# Side-chain swaps in a minibinder against phosphoglycerate mutase

The target is phosphoglycerate mutase from Kitasatosporales.

Target sequence: MAEPAIHLMRHGHSQGTPATTEVHAAPDWPLSPAGIAQVEAAAAHLPPGVRAIVSSALPRARRTARILAHVTGLPVVGQTPLLDEWRSPSSVHNVAASDYPAGYRAWRCRRVAEPHLAYEDGESLLDLMARANRARGWLIGCAARHGTLLAVSHKLLMGVLLRLDQGPEAFELASRDDWEFTEIRPFPDAG

Starting binder sequence: MEIEEIAKAFKDIDKAIEAYFKLKGLDPNSQEGHDLYFKLFRKAFAKFRENPDNIDFLEFLLQ

The two are predicted to dock like this:
């Protein structure tokens, strides 16, 4: 049986992530010292047969990929904003759910039924689904050129990528899917 | 509108845009291909919102 051509990895722990609550990370948050150590440890346990690394364009994912490449000797062969985290509105970066603005809470109630609506400068669910479809195509192309990939990305993007056939409900399911930092899961070839 | 109908529309639109790219000989991995994909996806979904019944998304996009 064919091995998975693509493996998805969550980046390491980022500087600023609270220990006890979920927040939306700002795009520029770097890996924490703990995150660096997590990635170094994970490099010893990559799935067999990985030939190349690709990553999101965000600093925490790029740094994760560079550390993996340094430790394993595997090449980083691509980087793309298609693999970036869901772009949350700036007003909710590093904001606990109990402190969300009322407008954001209202948007959250509507987003599945009206997936075309965005809140402020964030992506709508329509935007994210379209981007995830593009990311799938990009990953398949990279795997065809470079062999079995490890793709370093983010919780919400990867959760939607794994659920492309479920429409805007994919985002809701992704939001409740617990990934450990540096956890790896296979991505099916056909999505 | 039912959530299952929206999910089916997203899947059908994605397939229609893939077919559109093949017919036009477009490079889906270029920056231009990326930008066009998003534009077409939004356009097709707006059509779906107007009239969700019996849409041939590829035919609509080729107009």
């Amino acid at each position: 049986m064919a091995e998975p051509a693509i493996h998805l990895m969550r980046h390491g722990h980022s500087q600023g992530t609270p220990a006890t609550t979920e927040v939306h990370a700002a795009p520029d948050w770097p890996l924490s010292p703990a995150g660096i150590a997590q990635v170094e440890a994970a490099a010893a346990h990559l799935p067999p047969g990985v030939r190349a690394i690709v990553s999101s364009a965000l600093p925490r994912a790029r740094r994760t990929a560079r550390i993996l490449a340094h430790v394993t000797g595997l090449p980083v062969v691509g980087q793309t904003p298609l693999l970036d985290e869901w772009r949350s509105p700036s007003s909710v970066h590093n904001v606990a759910a109990s402190d969300y603005p009322a407008g954001y809470r209202a948007w959250r109630c509507r987003r599945v039924a009206e997936p075309h609506l965005a809140y402020e400068d964030g992506e709508s669910l329509l935007d994210l689904m379209a981007r995830a479809n593009r990311a799938r195509g990009w990953l398949i192309g990279c795997a065809a050129r470079h062999g079995t990939l490890l793709a370093v990305s983010h919780k919400l993007l990867m959760g939607v990528l794994l659920r492309l056939d479920q429409g805007p409900e994919a985002f809701e399911l992704a939001s409740r899917d617990d990934w450990e930092f540096t956890e790896i899961r296979p991505f099916p070839d056909a999505g | 509108m039912e959530i299952e109908e929206i999910a089916k529309a997203f899947k059908d639109i994605d397939k229609a845009i893939e077919a559109y790219f093949k017919l036009k000989g477009l490079d889906p991995n270029s920056q231009e291909g990326h930008d066009l994909y998003f534009k077409l996806f939004r356009k097709a979904f707006a059509k779906f919102r107007e009239n969700p019944d019996n849409i041939d998304f590829l035919e609509f996009l080729l107009q």

All structures are computer models, and all effects on binding are predicted from them rather than measured.

## Round 1: E18L

The E18L variant is predicted to bind far worse than its parent, the starting design. Glu18, in the binder's first helix, forms a salt bridge with target Arg136. Leucine has no charge to offer the arginine, and the model no longer docks the binder with confidence. This parent appears to rely on the charge pair, so the swap is discarded.

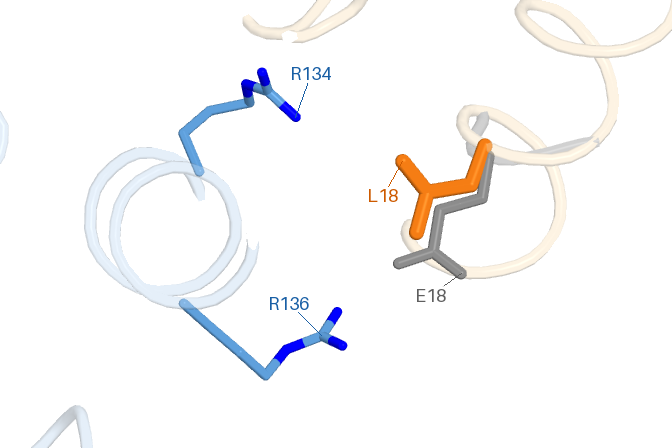
E18L is overlaid on the parent's pose near target Arg134 and Arg136, with the old side chain gray, the new one orange and target residues blue. Here and below, any dashes link polar atoms that lie close in one sampled model; a bond that most other predictions lack is treated as absent in the text.

## Round 2: D14A, P28R, H34E and F45H

With D14A, P28R, H34E and F45H together, the computed verdict on binding is much worse. In the parent, Asp14 lies against target Asn133 and pairs with Arg136, while the backbone of Pro28 hydrogen-bonds to target Arg134. Binder His34 touches target Leu82, and binder Phe45 rests on target Pro115, His116 and Leu126.

The swaps remove one charge, add others and make a hydrophobic ring polar. No reliable complex emerges, and the blame cannot be assigned to any one change. None is kept.

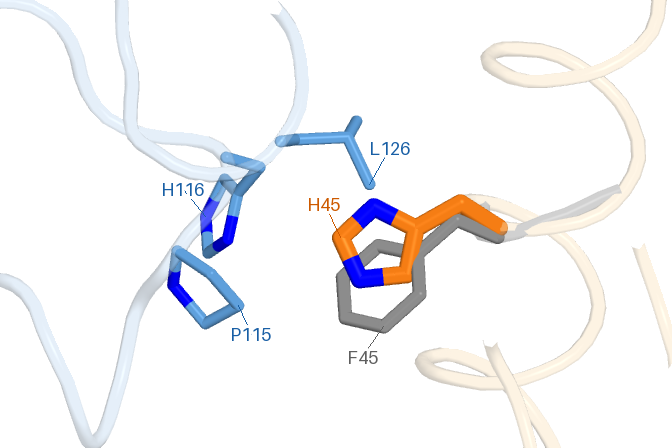
F45H is overlaid on the parent's pose beside target Pro115, His116 and Leu126.

## Round 3: P28W

Under P28W, predicted binding is far weaker. Pro28 sits in the loop after the binder's first helix and meets target Arg134 through its backbone. Tryptophan could make the same hydrogen bond, yet the binder's placement becomes uncertain. Proline restricts the backbone and may help present this loop to the target. It stays.

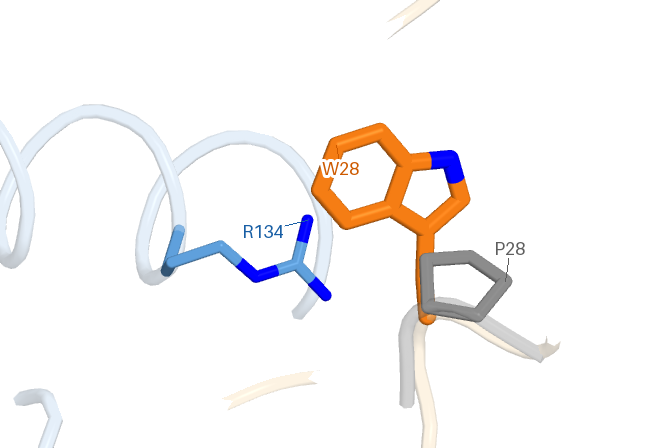
P28W is shown on the parent's pose with target Arg134.

## Round 4: R49S

The R49S variant is expected to be a much poorer binder than the parent. Arg49, in the binder's second helix, lies against His116 in a target loop. Serine is probably too short to reach the histidine, and the model finds no convincing arrangement of the two proteins. The swap is dropped.

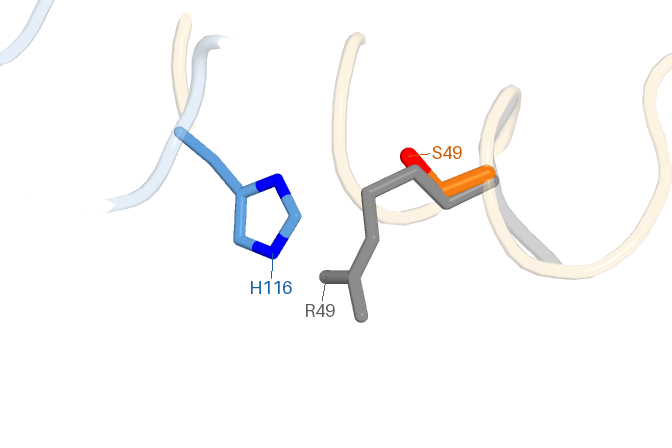
R49S is superimposed on the parent's pose near target His116.

## Round 5: R49K

For R49K, the predicted verdict is a steep decline in binding. Lysine keeps the positive charge and much of the length of binder Arg49, but it gives no dependable docking either. Charge alone therefore seems insufficient. Arginine's flat guanidinium group may suit the ring of target His116 better than a small amino group does. Arg49 is retained.

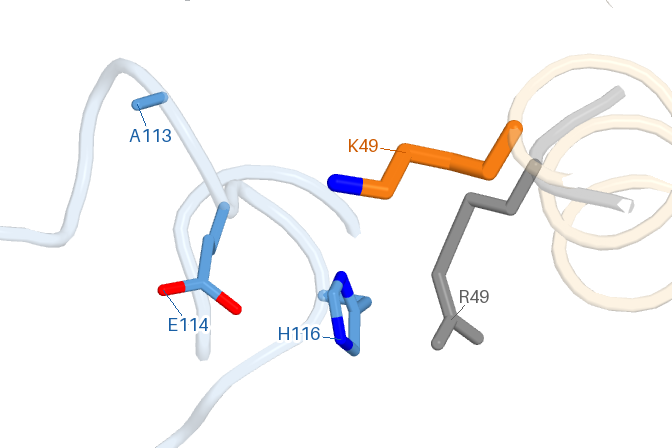
R49K is shown with target Ala113, Glu114 and His116.

## Round 6: N29V

Under N29V, modelled binding falls sharply. Asn29, in the binder's loop, only grazes target Arg134 and Trp138, so its contacts do not explain why valine leaves the complex so uncertain. Asparagine can adopt backbone angles that branched valine disfavors, and the cause may lie in the loop's shape. The parent is unchanged.

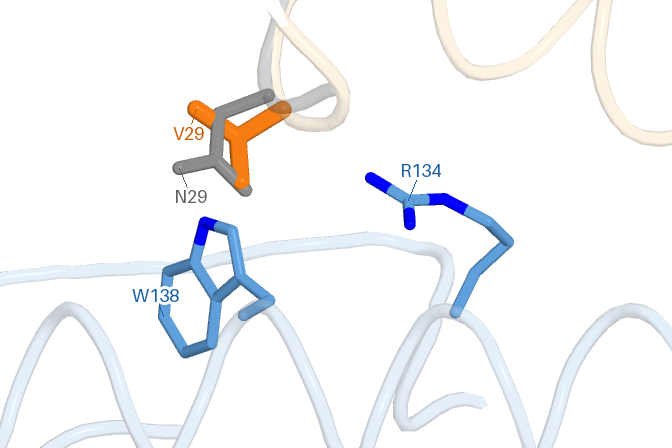
N29V is laid over the parent's pose beside target Arg134 and Trp138.

## Round 7: Y37V

The Y37V variant is predicted to bind the target far less well than the parent. Tyr37 extends from the binder's second helix across target Ala130, Asn133 and Arg134. Its ring and hydroxyl suit a patch that mixes nonpolar and polar groups. Valine probably covers too little of this surface, and no trustworthy binding mode is found. Tyr37 stays.

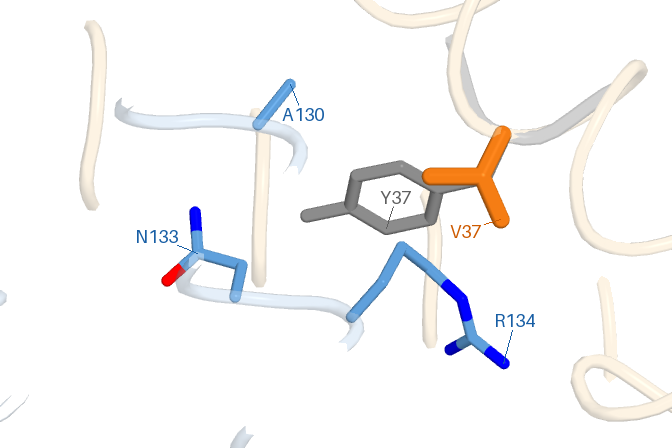
Y37V is overlaid on the parent's pose with target Ala130, Asn133 and Arg134.

## Round 8: R42F

The computed verdict on R42F is a large loss of binding. Arg42, in the binder's second helix, forms a salt bridge with target Asp127. Phenylalanine would face that carboxylate with an uncharged ring, which plausibly explains why the model cannot settle on a complex. The swap is rejected.

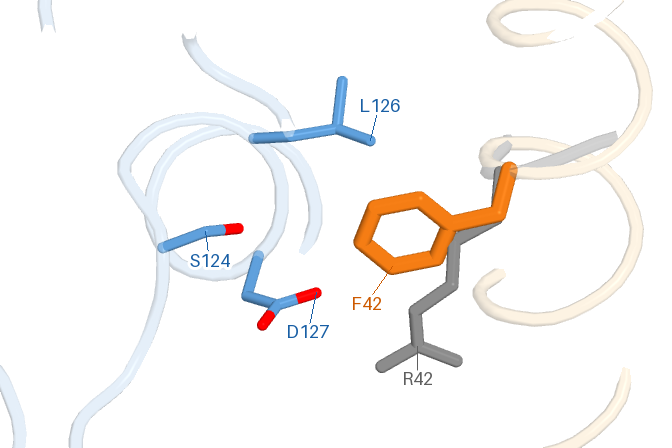
R42F is shown on the parent's pose near target Ser124, Leu126 and Asp127.

## Round 9: D14S

Under D14S, binding is expected to be much weaker. Asp14, in the binder's first helix, contacts target Asn133 and forms a salt bridge with Arg136. Serine gives up the charge and probably offers too little surface in exchange. The binder loses its well-defined placement, and the swap is not kept.

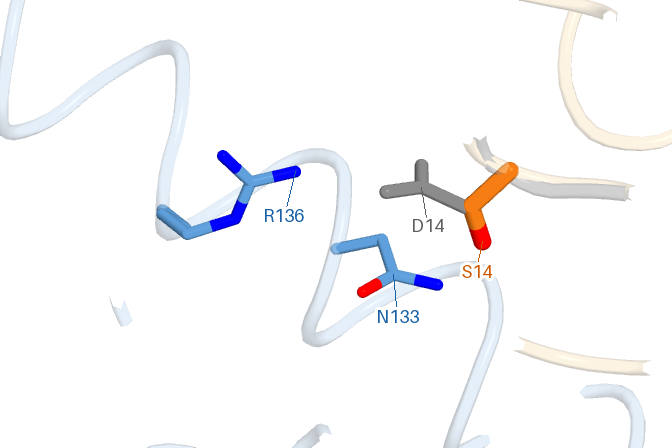
D14S is superimposed on the parent's pose beside target Asn133 and Arg136.

## Round 10: D14F

The D14F variant is predicted to be a far better binder than the parent. Phenylalanine also gives up the salt bridge to target Arg136, but it keeps the contact with Asn133 and reaches Met129 and Leu164. Covering these hydrophobic side chains probably more than repays the lost charge pair, something serine is too small to do.

Other contacts shift as well. Binder Lys11 now meets target Asp165, while binder Glu18 loses its salt bridge to target Arg136. Binder Phe10 leaves target Gly167, and binder His34 loosens from target Leu82. This variant becomes the parent.

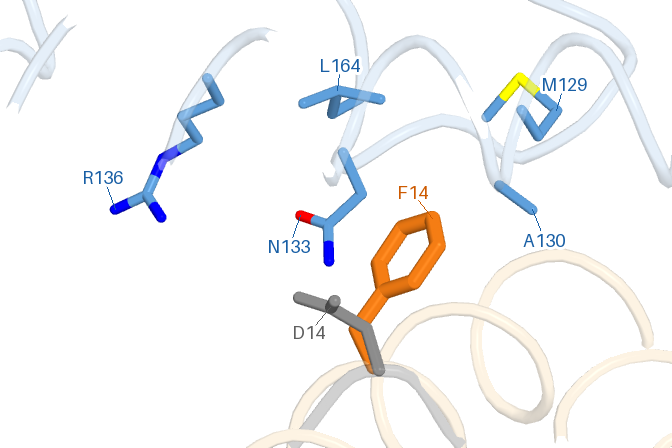
D14F is shown among target Met129, Ala130, Asn133, Arg136 and Leu164.

## Round 11: F45Y

For F45Y, the predicted verdict is improved binding. Both rings reach from the binder's second helix to target Pro115 and Leu126, so the contacts do not account for the gain. Tyrosine preserves the aromatic packing, and its hydroxyl may suit partly exposed surroundings. The new parent carries D14F and F45Y.

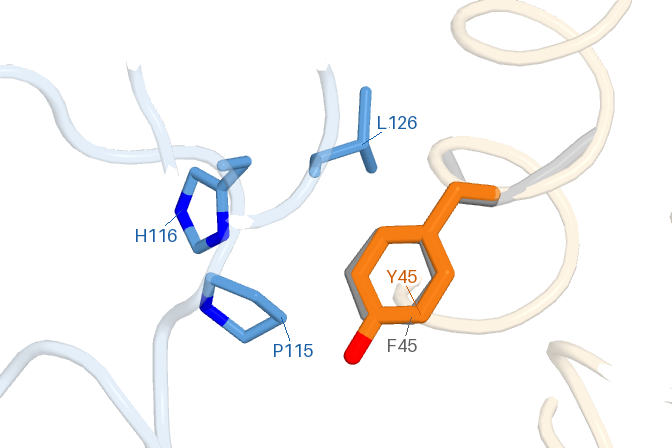
F45Y is shown with target Pro115, His116 and Leu126.

## Round 12: A7L

Under A7L, computed binding is far worse. Ala7, in the binder's first helix, sits against target Gln166. With leucine there, the model offers no credible docking. The two proteins probably approach too closely here to admit a larger side chain, so Ala7 stays.

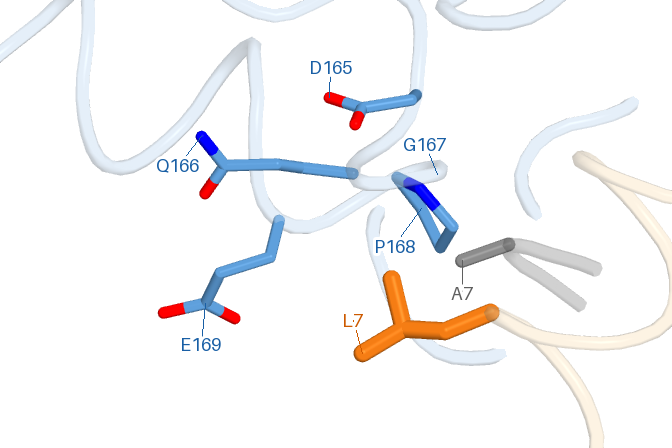
A7L is shown beside target Asp165, Gln166, Gly167, Pro168 and Glu169.

## Round 13: F14D, E18L, H34Q and D53E

The variant combining F14D, E18L, H34Q and D53E is predicted to bind better than the parent. Restoring binder Asp14 gives up the contacts with target Met129 and Leu164 and keeps the one with Asn133. The aspartate now forms a salt bridge with target Arg134, rather than its original partner, Arg136.

Binder Leu18 brushes target Arg134, whereas the parent's Glu18 has no lasting contact. Binder Gln34 settles against target Leu82, which His34 only skims. In a binder loop, neither Asp53 nor Glu53 engages the target consistently. Elsewhere, binder Tyr37 gains packing against target Asn133, and binder Pro28 loses its backbone hydrogen bond to target Arg134.

No single swap can take the credit. Still, E18L, so costly in round 1, is part of an improvement here, perhaps because Glu18 no longer has a salt bridge to lose. The effect of a swap can depend on its background. All four are carried forward.

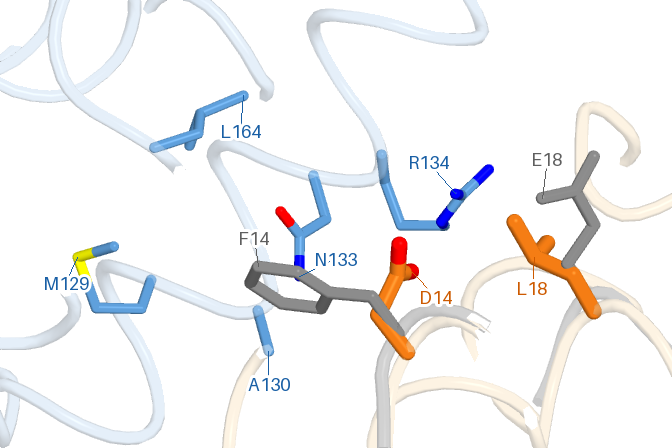
F14D and E18L are shown with target Met129, Ala130, Asn133, Arg134 and Leu164.

## Round 14: I3V, F38S, R42M and Y45W

With I3V, F38S, R42M and Y45W, the modelled verdict is much weaker binding. In the parent, Ile3 touches target Val112 and Glu169, and Phe38 covers target Ala130 and Arg131. Binder Arg42 pairs with target Asp127, while binder Tyr45 lies on target Pro115, His116 and Leu126.

The swaps shrink two hydrophobic side chains, remove a charge and enlarge a ring. Any of these could explain why the complex is no longer modelled reliably. The set is discarded.

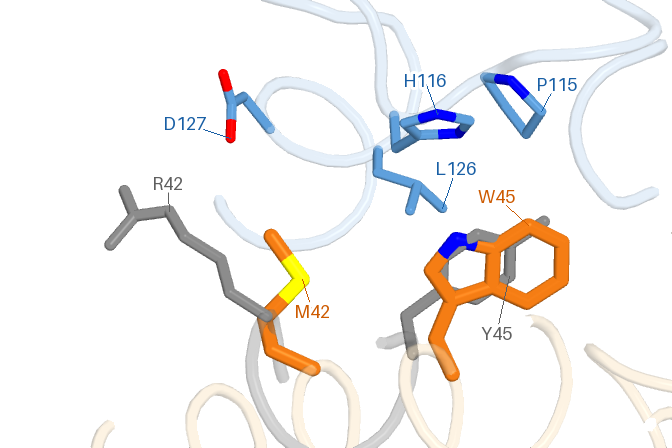
Y45W and R42M are shown near target Pro115, His116, Leu126 and Asp127.

## Round 15: L18N, F41Y, Y45W and R49P

Under L18N, F41Y, Y45W and R49P, predicted binding drops steeply, and the binder's position is uncertain. The parent's Leu18 has only a glancing contact with target Arg134, but the other positions are more closely engaged. Binder Phe41 lies on target Leu126 and Ala130, a nonpolar patch that may not welcome a hydroxyl. Tryptophan at binder position 45 may crowd target Pro115, His116 and Leu126.

Proline removes the side chain with which binder Arg49 contacts and hydrogen-bonds to target His116, and it may distort the helix too. These effects cannot be separated, and none of the swaps is kept.

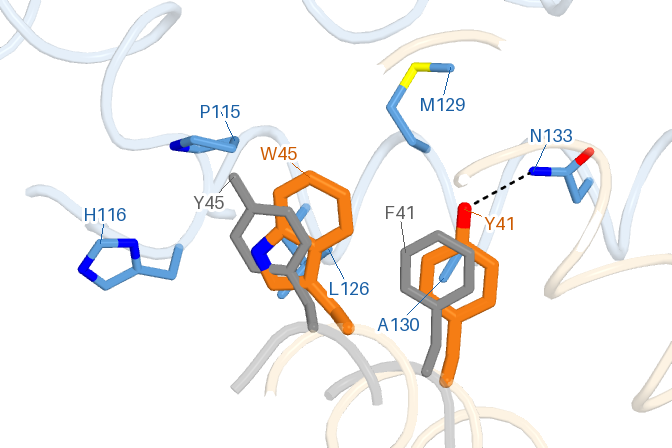
F41Y and Y45W are shown with target Pro115, His116, Leu126, Met129, Ala130 and Asn133.

## The resulting design

The best design comes from round 13 and is predicted to bind far better than the start. Because position 14 has returned to aspartate, its net changes are E18L, H34Q, F45Y and D53E.

Final binder sequence: MEIEEIAKAFKDIDKAILAYFKLKGLDPNSQEGQDLYFKLFRKAYAKFRENPENIDFLEFLLQ

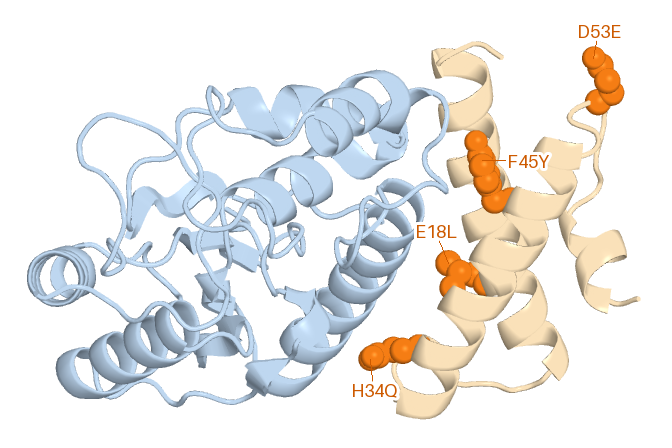
The final complex is shown with the target pale blue, the binder pale orange and side chains that differ from the start as orange spheres.

## What this target wants from a binder

The predictions favor two helices that lay aromatic side chains over target Pro115, Leu126, Met129 and Ala130. Binder Phe10, Tyr37, Phe38, Phe41 and Tyr45 supply these rings, and Tyr37 also hydrogen-bonds to target Asn133. Among them, only positions 37 and 45 are tested alone: tyrosine is preferred to valine at the first and to phenylalanine at the second. Binder Ile3 and Ile6 extend the hydrophobic contact, and Lys11 and Gln34 meet target Asp165 and Leu82.

Around this core, the models favor arginine at binder position 42 for target Asp127, and arginine at 49 for target His116. Binder position 14 can use either aspartate, to pair with a target arginine, or phenylalanine, to reach target Met129 and Leu164. Leucine at binder position 18 is accommodated in a background where glutamate has already lost its salt bridge.

The predictions argue against added bulk at binder Ala7, a small neutral residue at 14, a hydrophobic ring at 42, and serine or even lysine at 49. They also favor keeping Pro28 and Asn29 in the binder's loop, where tryptophan and valine, respectively, are costly despite the limited contact with the target.